The target is a universal stress protein from the Bacteroidota/Chlorobiota group.

Target sequence: MKAPKTILVPIDMSAYSLVGIQYAQEIAELFDAGIIVLHVDDHHLKSTVPPDPRGRRETITKMVQHLLIDHDLVSHSVQIEVREGSPGVEIVRAAMALGADLIVMSSHGRSGLRHILMGSVAEKVVRLSKVPVLTIKPDEVRELIDITEEDIAHDLHAPI

Starting minibinder: MKEKEARFYFPVGRFEIHFFARNAKEALERFEMFEEILKRDLNEEELKKLEENREEIKKEYGIN

Predicted structure:
């Protein structure tokens, strides 16, 4: 088995989901790999994405960029992808389409009835993925990415 | 699809690594690559559990 060269990191905009990027950066540095940060826009949820006359995809991409910058998670090897659909399926499809060798993600995401639960998404990804999947329990997430909870909750209107 | 692989997973403290491999030896070799990185974040009790799990895997699959 060869070291990964392309790491896919799905996120749902929650603080819990960002932990995957931090660990993916450690792995990428060791193996000289690239990172693709992926967000799947699930239209089933009531959206609080700010209006942007240029389109929803561009709005979401800018939100991801903002989150990465605010948490010092931006590097030369990070690419951002935004897709639409059911998160579990689209993550697996993206891994195949983008040639990812490893998926790194939080085992849990947002809590509450109005947000995507990364836990159920992670379970589906693990079940369906043909590439290795590394999951990370979020109970220690905030101690590793201790920047600001208000940054994450502020513009995404997500409860923590 | 064409390859007859089985799913393996290895818990390491707060992490779980999941992948397909053709056999337990291949699975353990893939796991050992990630294990060294993941160990850096483990406390003393988690490291002890990791060593116990490694020995159980080796015994279960007949690996030295």
């Amino acid at each position: 088995m060869k070291a990964p060269k392309t790491i896919l990191v799905p996120i749902d905009m929650s603080a819990y989901s960002l932990v995957g990027i931090q660990y993916a950066q450690e792995i990428a540095e060791l193996f000289d790999a690239g990172i693709i940060v992926l967000h799947v826009d699930d239209h089933h949820l009531k959206s609080t994405v700010p209006p942007d006359p240029r389109g929803r995809r561009e709005t979401i991409t800018k939100m991801v960029q903002h989150l990465l910058i605010d948490h010092d998670l931006v590097s030369h090897s990070v690419q951002i992808e935004v897709r639409e659909g059911s998160p579990g399926v689209e993550i697996v499809r993206a891994a195949m389409a983008l040639g990812a060798d490893l998926i790194v993600m939080s085992s849990h995401g947002r809590s509450g009835l109005r947000h995507i639960l990364m836990g159920s998404v992670a379970e589906k990804v693990v079940r369906l993925s043909k590439v290795p999947v590394l999951t990370i329990k979020p109970d220690e997430v905030r101690e590793l990415i201790d920047i600001t909870e208000e940054d994450i909750a502020h513009d995404l209107h997500a409860p923590i | 699809m064409k390859e007859k692989e089985a799913r393996f997973y290895f818990p390491v403290g707060r992490f779980e690594i999941h992948f397909f491999a053709r056999n337990a030896k291949e699975a353990l070799e893939r796991f050992e690559m990630f294990e060294e990185i993941l160990k850096r974040d483990l406390n003393e009790e988690e490291l002890k559990k990791l060593e116990e799990n490694r020995e159980e895997i080796k015994k279960e699959y007949g690996i030295n």

The structures and binding effects described here may be plausible, but all are computed and none has been measured.

## Round 1: Phe15 and Leu38

What does Phe15Tyr + Leu38Thr do to the binder? Phe15 sits on its second strand and Leu38 on its first helix. Neither has known contacts, because the starting design cannot be placed reliably on the target.

Result: The pair is predicted to impair binding, and the placement remains uncertain. Both substitutions add polarity, but their effects cannot be separated.

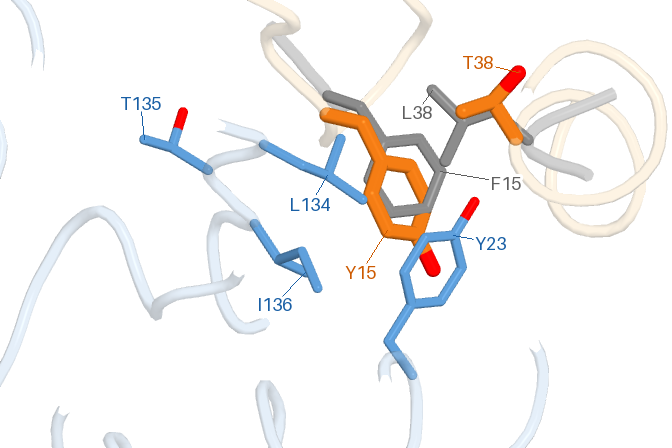
Phe15Tyr + Leu38Thr near the target's Tyr23, Leu134 and Ile136, with old side chains in gray, new ones in orange and target residues in blue. Throughout, dashed lines are the polar contacts of just the one model drawn; the text counts only contacts that most of the models share.

## Round 2: Arg14 and Leu38

How does the starting design respond to Arg14Lys + Leu38Ser? The binder's Arg14, in a loop, keeps its positive charge, while Leu38 becomes small and polar.

Result: The modelled interface deteriorates. No dependable pose emerges, and either substitution could be responsible.

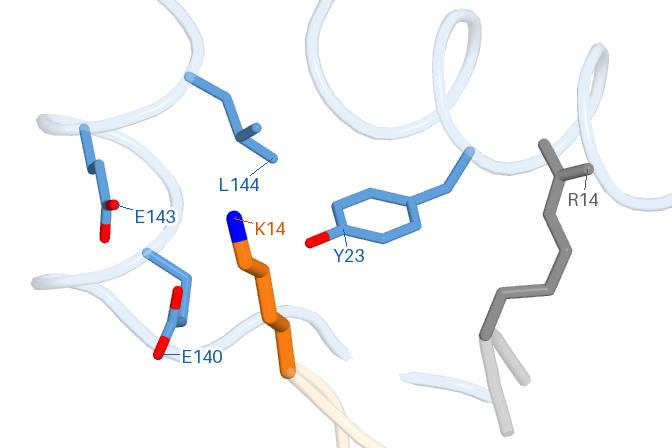
Arg14Lys with the target's Tyr23, Glu140, Glu143 and Leu144.

## Round 3: Arg14

What if Arg14Glu reverses the charge in that binder loop, whose partners are still unknown?

Result: The reversal is predicted to impair binding. The position may favor arginine's charge or shape, though there are no trustworthy contacts to check this against.

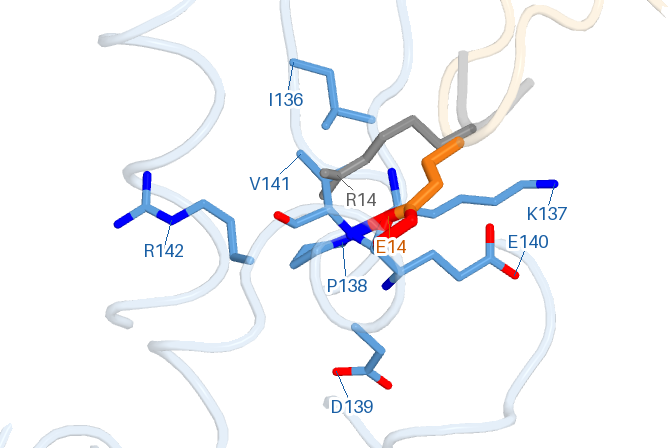
Arg14Glu beside the target segment from Ile136 to Arg142.

## Round 4: Phe34

What happens when Phe34Asn puts a small amide in place of an aromatic ring on the binder's first helix?

Result: The modelled interface deteriorates, again without a settled pose. The ring may supply hydrophobic packing, within the binder or against the target, that asparagine cannot.

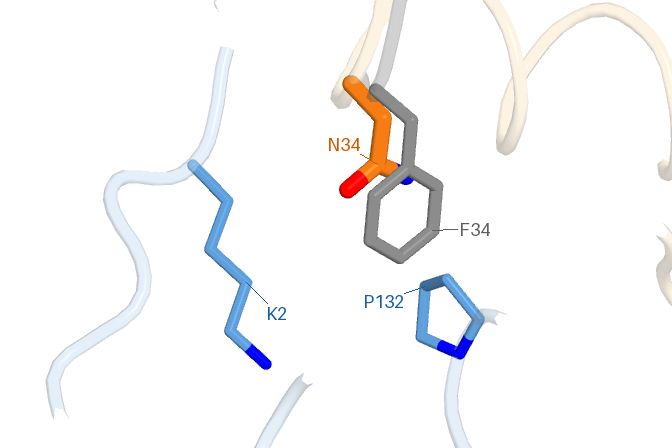
Phe34Asn with the target's Lys2 and Pro132.

## Round 5: Glu16 and Ile37

How does Glu16Pro + Ile37Val fare? It puts proline in the binder's second strand and shortens a hydrophobic side chain on its first helix.

Result: Together they are predicted to impair binding, and the binder still has no clear placement. Proline lacks the backbone NH used in strand pairing, which makes it a suspect, but the valine could also contribute.

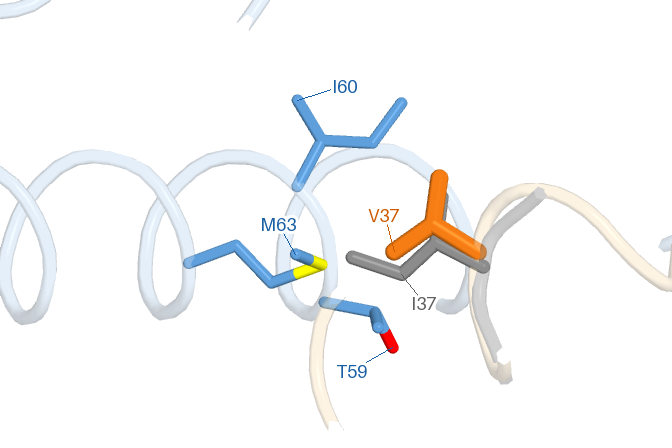
Ile37Val with the target's Thr59, Ile60 and Met63.

## Round 6: Asp41

What comes of Asp41Arg, which swaps a short acid for a long base on the binder's first helix?

Result: Predicted binding is about the same, and the pose is no clearer. The starting sequence remains the working design.

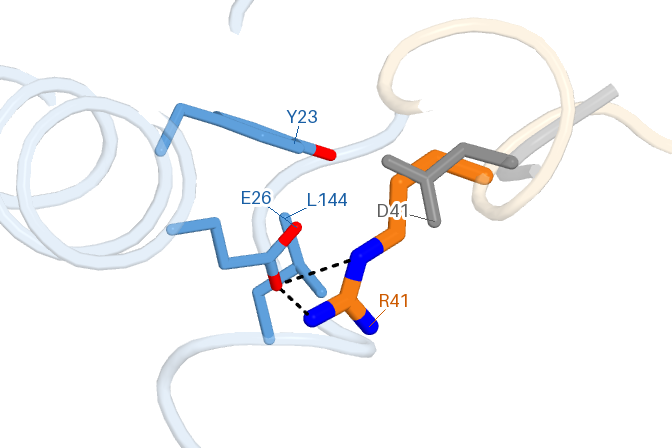
Asp41Arg with the target's Tyr23, Glu26 and Leu144.

## Round 7: Glu32

What is the effect of Glu32Asp? It keeps the negative charge at this position on the binder's first helix and shortens the side chain by one carbon.

Result: The modelled interface improves, and Glu32Asp enters the working design. The binder now takes a defined pose, with its second strand paired against the target strand carrying Thr135. Asp32 itself makes no persistent contact with the target, so any benefit is probably indirect.

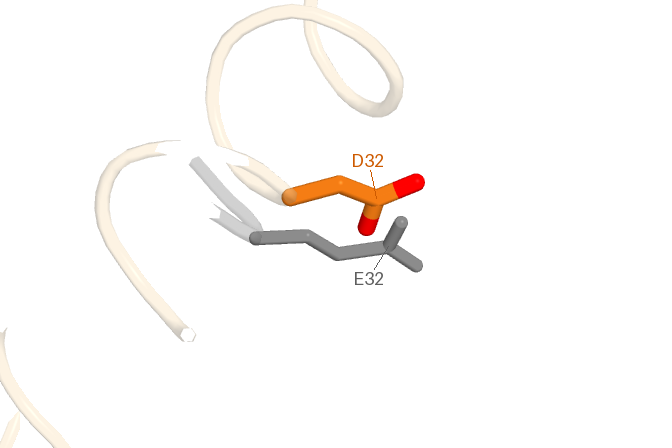
Glu32Asp, with no target residue close enough to draw.

## Round 8: Leu38

In this pose, the binder's Leu38 rests against the target's Leu134. What does the bulkier Leu38Phe do?

Result: The modelled interface holds roughly level, and the working design keeps leucine. Phe38 also meets Leu134, but the pose shifts. The binder's Phe34 leaves the target's Pro132, and its Arg14 presses against the target's like-charged Arg142, while its Asp41 escapes the like charge of the target's Glu26. These changes may offset one another.

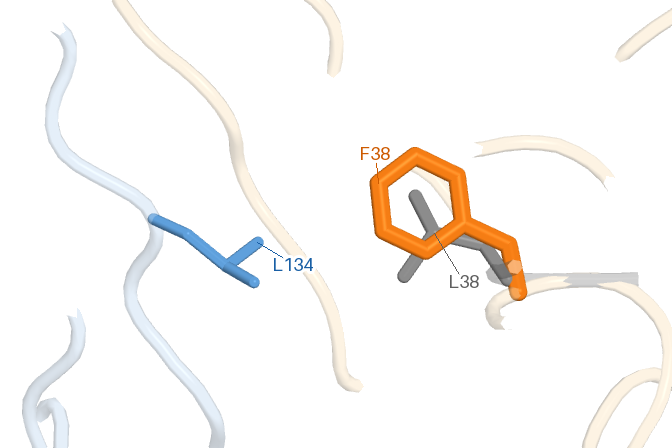
Leu38Phe with the target's Leu134.

## Round 9: Arg14

The binder's Arg14 lies against the target's Ile136, hydrogen-bonds to the Lys137 backbone through both its own backbone and its side chain, and forms a salt bridge with Asp139. What happens with Arg14Lys alone?

Result: Lysine is predicted to impair binding, and the pose becomes unreliable. Positive charge is apparently not enough. Arginine's flat guanidinium group can donate hydrogen bonds over a wider span than lysine's single amine.

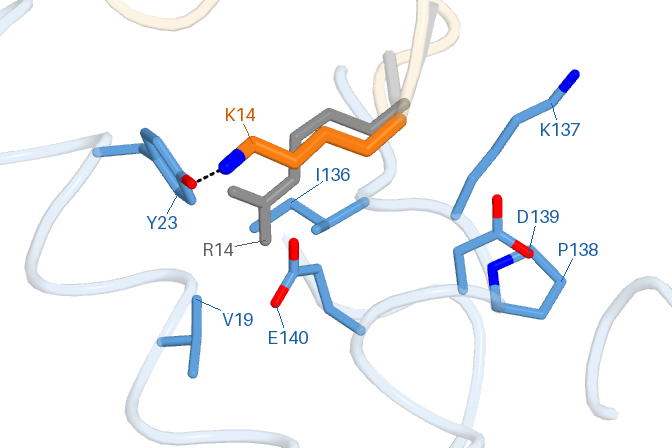
Arg14Lys with the target's Ile136, Lys137 and Asp139.

## Round 10: Arg14

How does Arg14Tyr, offering a ring and a hydroxyl, compare with arginine's contacts to the target's Ile136, Lys137 and Asp139?

Result: The modelled interface deteriorates sharply, leaving no credible pose. Tyrosine is uncharged and more rigid, and probably cannot combine packing and polar contacts as arginine does.

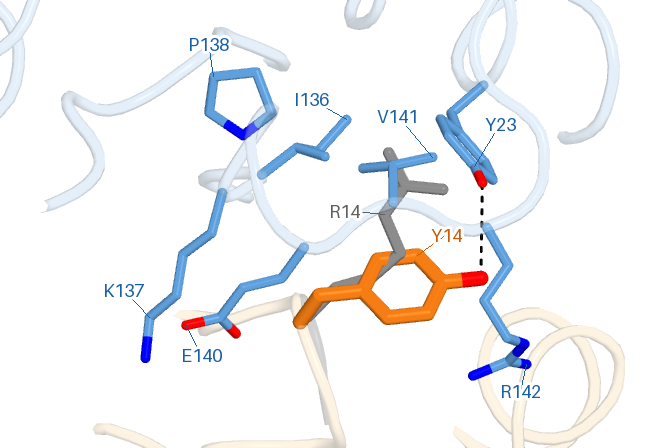
Arg14Tyr with the target's Ile136, Lys137, Glu140 and Arg142.

## Round 11: Phe15

Next door, the binder's Phe15 nestles among the target's Tyr23, Leu134 and Ile136. What does Phe15Asn change?

Result: It is predicted to impair binding, and the binder loses its defined placement. Those target residues form a largely hydrophobic patch, which a small polar amide would cover poorly. The earlier tyrosine variant is less informative, since it came with a second substitution.

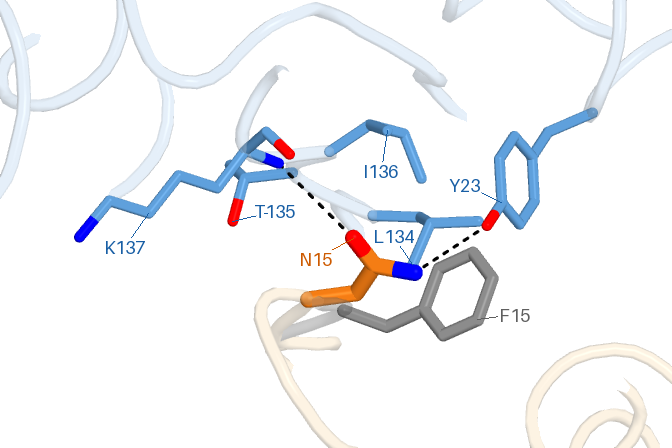
Phe15Asn with the target's Tyr23, Leu134 and Ile136.

## Round 12: Arg14

What about Arg14Asn, which sets a short, neutral hydrogen-bonding group where arginine reaches the target's Ile136, Lys137 and Asp139?

Result: The modelled interface deteriorates and the pose is again uncertain. With glutamate, lysine and tyrosine also falling short, the position seems to need arginine's particular combination of reach and hydrogen-bond donors.

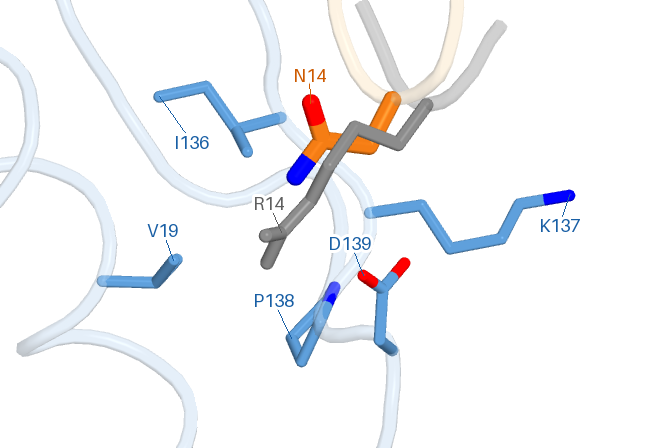
Arg14Asn with the target's Ile136, Lys137 and Asp139.

## Round 13: Tyr9

Tyr9, on the binder's first strand, has no lasting contact with the target. What follows when Tyr9Ser removes its ring?

Result: The substitution is predicted to improve binding and joins Glu32Asp in the working design. Ser9 makes no regular contact either, but the binder's His18 now packs against the target's Val133 and hydrogen-bonds to Thr135. Removing the ring may give this histidine, on the neighboring strand, room to settle.

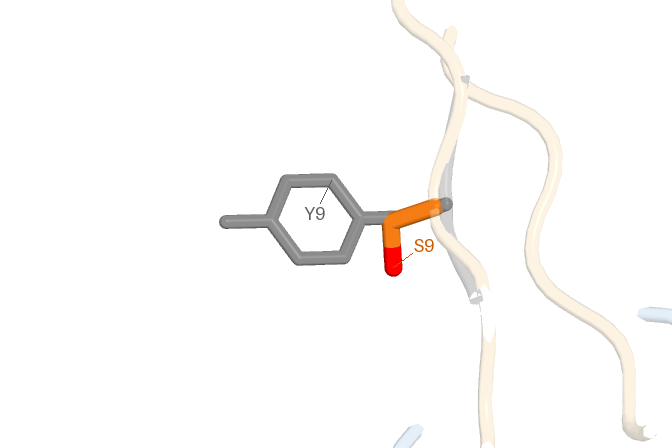
Tyr9Ser, with no target residue near enough to show.

## Round 14: Glu16 and Glu35

The backbone of the binder's Glu16 hydrogen-bonds to both the backbone and the side chain of the target's Thr135, while Glu35, on the binder's first helix, has no consistent partner. What does Glu16Thr + Glu35Lys do?

Result: The modelled interface improves greatly, and both substitutions pass into the working design. Thr16 keeps only the backbone pairing with Thr135, and Lys35 has no regular target contact. Elsewhere, the binder's Arg7 trades packing on the target's Val126 for hydrogen bonds to the backbone of Val126, Arg127 and Ser129, and the binder's Ile17 comes off Leu134.

Threonine favors strands and may steady the pairing, and the two substitutions together make the binder less negative. Neither was tried alone, so the gain belongs to the pair.

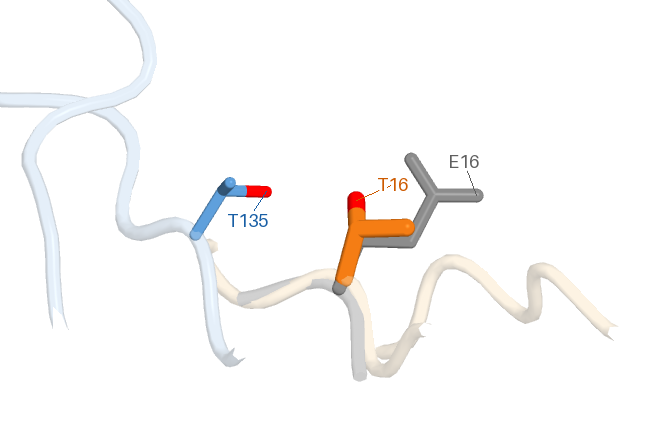
Glu16Thr with the target's Thr135.

## Round 15: Glu29 and Glu36

On the binder's first helix, Glu29 only grazes the target's Met1, and Glu36 leans on it. How does Glu29Lys + Glu36Tyr play out?

Result: Predicted binding barely moves, so the working design stays as it is. Lys29 brushes the target's Lys2, and Tyr36 spreads over Met1, Leu30 and Phe31. The wider hydrophobic contact brings no net gain, at least alongside the lysine.

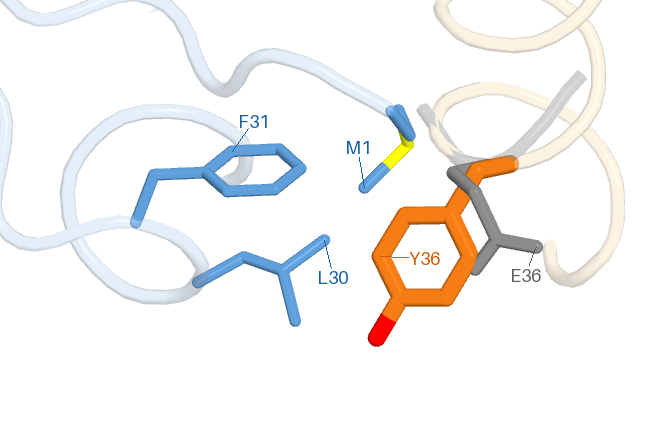
Glu36Tyr with the target's Met1, Leu30 and Phe31.

## Round 16: Arg7

From the binder's first strand, Arg7 hydrogen-bonds to the target backbone at Val126, Arg127 and Ser129, where a helix ends. What happens with Arg7Tyr?

Result: The modelled interface is about as good as before, and arginine is retained. Tyr7 loses those bonds and just skims Val126. They therefore seem dispensable, and are unlikely to explain the large gain in round 14 by themselves.

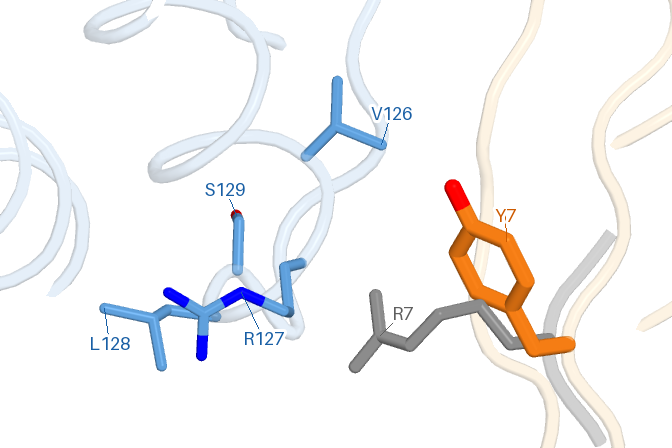
Arg7Tyr beside the target segment from Val126 to Ser129.

## Round 17: Asp41

The binder's Asp41 packs against the target's Tyr23 and hydrogen-bonds to it, but also sits near the negative charge of Glu26. What is the effect of Asp41Val?

Result: Binding is predicted to be essentially unchanged, and the working design keeps aspartate. Val41 still lies against Tyr23, with neither the hydrogen bond nor the repulsion. The two losses may cancel, or the position may matter little, as the arginine in round 6 also suggests.

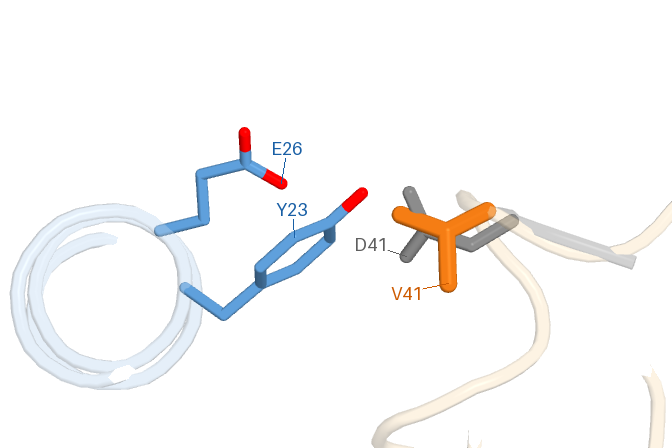
Asp41Val with the target's Tyr23 and Glu26.

## Round 18: Asp32

The binder's Asp32 now makes glancing contact with the target's Met1. What does the hydrophobic Asp32Val do there?

Result: It is predicted to impair binding severely, and no reliable pose survives. So faint a contact cannot explain this. Since aspartate outperforms both glutamate and valine, a short acidic side chain may matter to the binder's own structure.

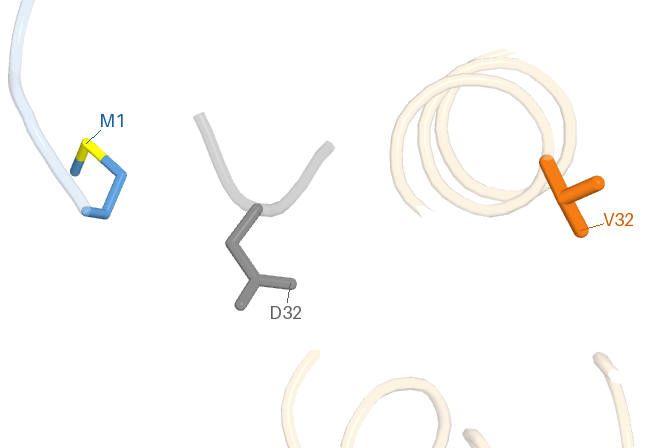
Asp32Val with the target's Met1.

## Round 19: Arg7

How does Arg7Lys compare with the arginine that hydrogen-bonds to the target backbone at Val126, Arg127 and Ser129?

Result: The modelled interface is largely unaffected, and the substitution is not carried forward. Lys7 keeps the bonds to Val126 and Arg127 but not Ser129. As with tyrosine, the position appears tolerant.

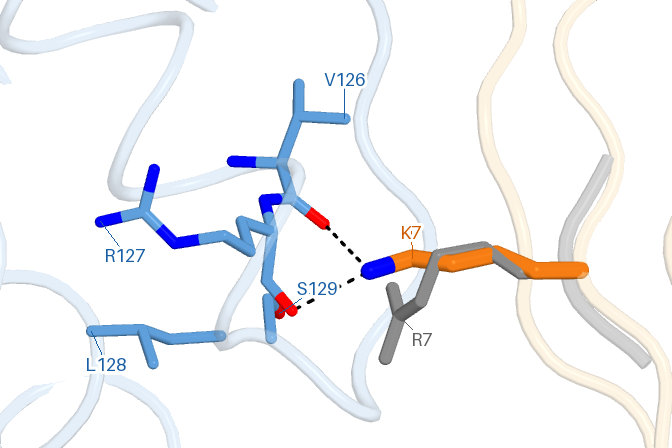
Arg7Lys beside the target segment from Val126 to Ser129.

## What the target wants

The best design is the working design from round 14, carrying Tyr9Ser + Glu16Thr + Glu32Asp + Glu35Lys. It has a confidently modelled interface and is predicted to bind far better than the start.

Final sequence: MKEKEARFSFPVGRFTIHFFARNAKEALERFDMFKEILKRDLNEEELKKLEENREEIKKEYGIN

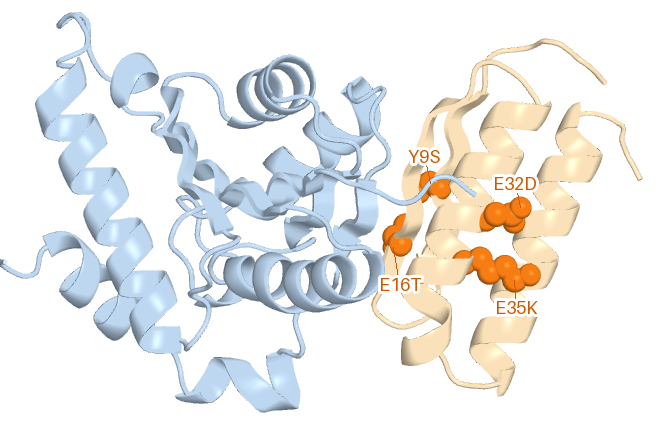
The final complex, with the target in pale blue, the binder in pale orange and the side chains that differ from the start as orange spheres.

The predictions favor a binder that pairs a strand with the target's Val133 to Lys137 segment, here through the backbones of Arg14, Thr16 and His18. Position 14 calls for arginine, which packs on the target's Ile136 and hydrogen-bonds to the Lys137 backbone, although its earlier salt bridge to Asp139 is not seen in the final model. Position 15 suits a large hydrophobic ring against the target's Tyr23, Leu134 and Ile136. His18 adds packing on the target's Val126, Val133 and Thr135.

Alongside the strand, the models favor a hydrophobic helix face. The binder's Phe34 covers the target's Leu102, Pro132, Val133 and Leu134, its Ile37 meets Tyr23, Ile27 and Phe31, and its Leu38 meets Tyr23 and Leu134. Binder positions with little direct contact count too: serine is preferred at 9, aspartate at 32, and threonine at 16 together with lysine at 35. Positions 7 and 41 tolerate quite different side chains.

The predictions argue against replacing the binder's Arg14, even with lysine, and against asparagine at 15 or 34 or valine at 32. Proline at 16 and small polar residues at 38 also look risky, though they were only tried alongside other substitutions.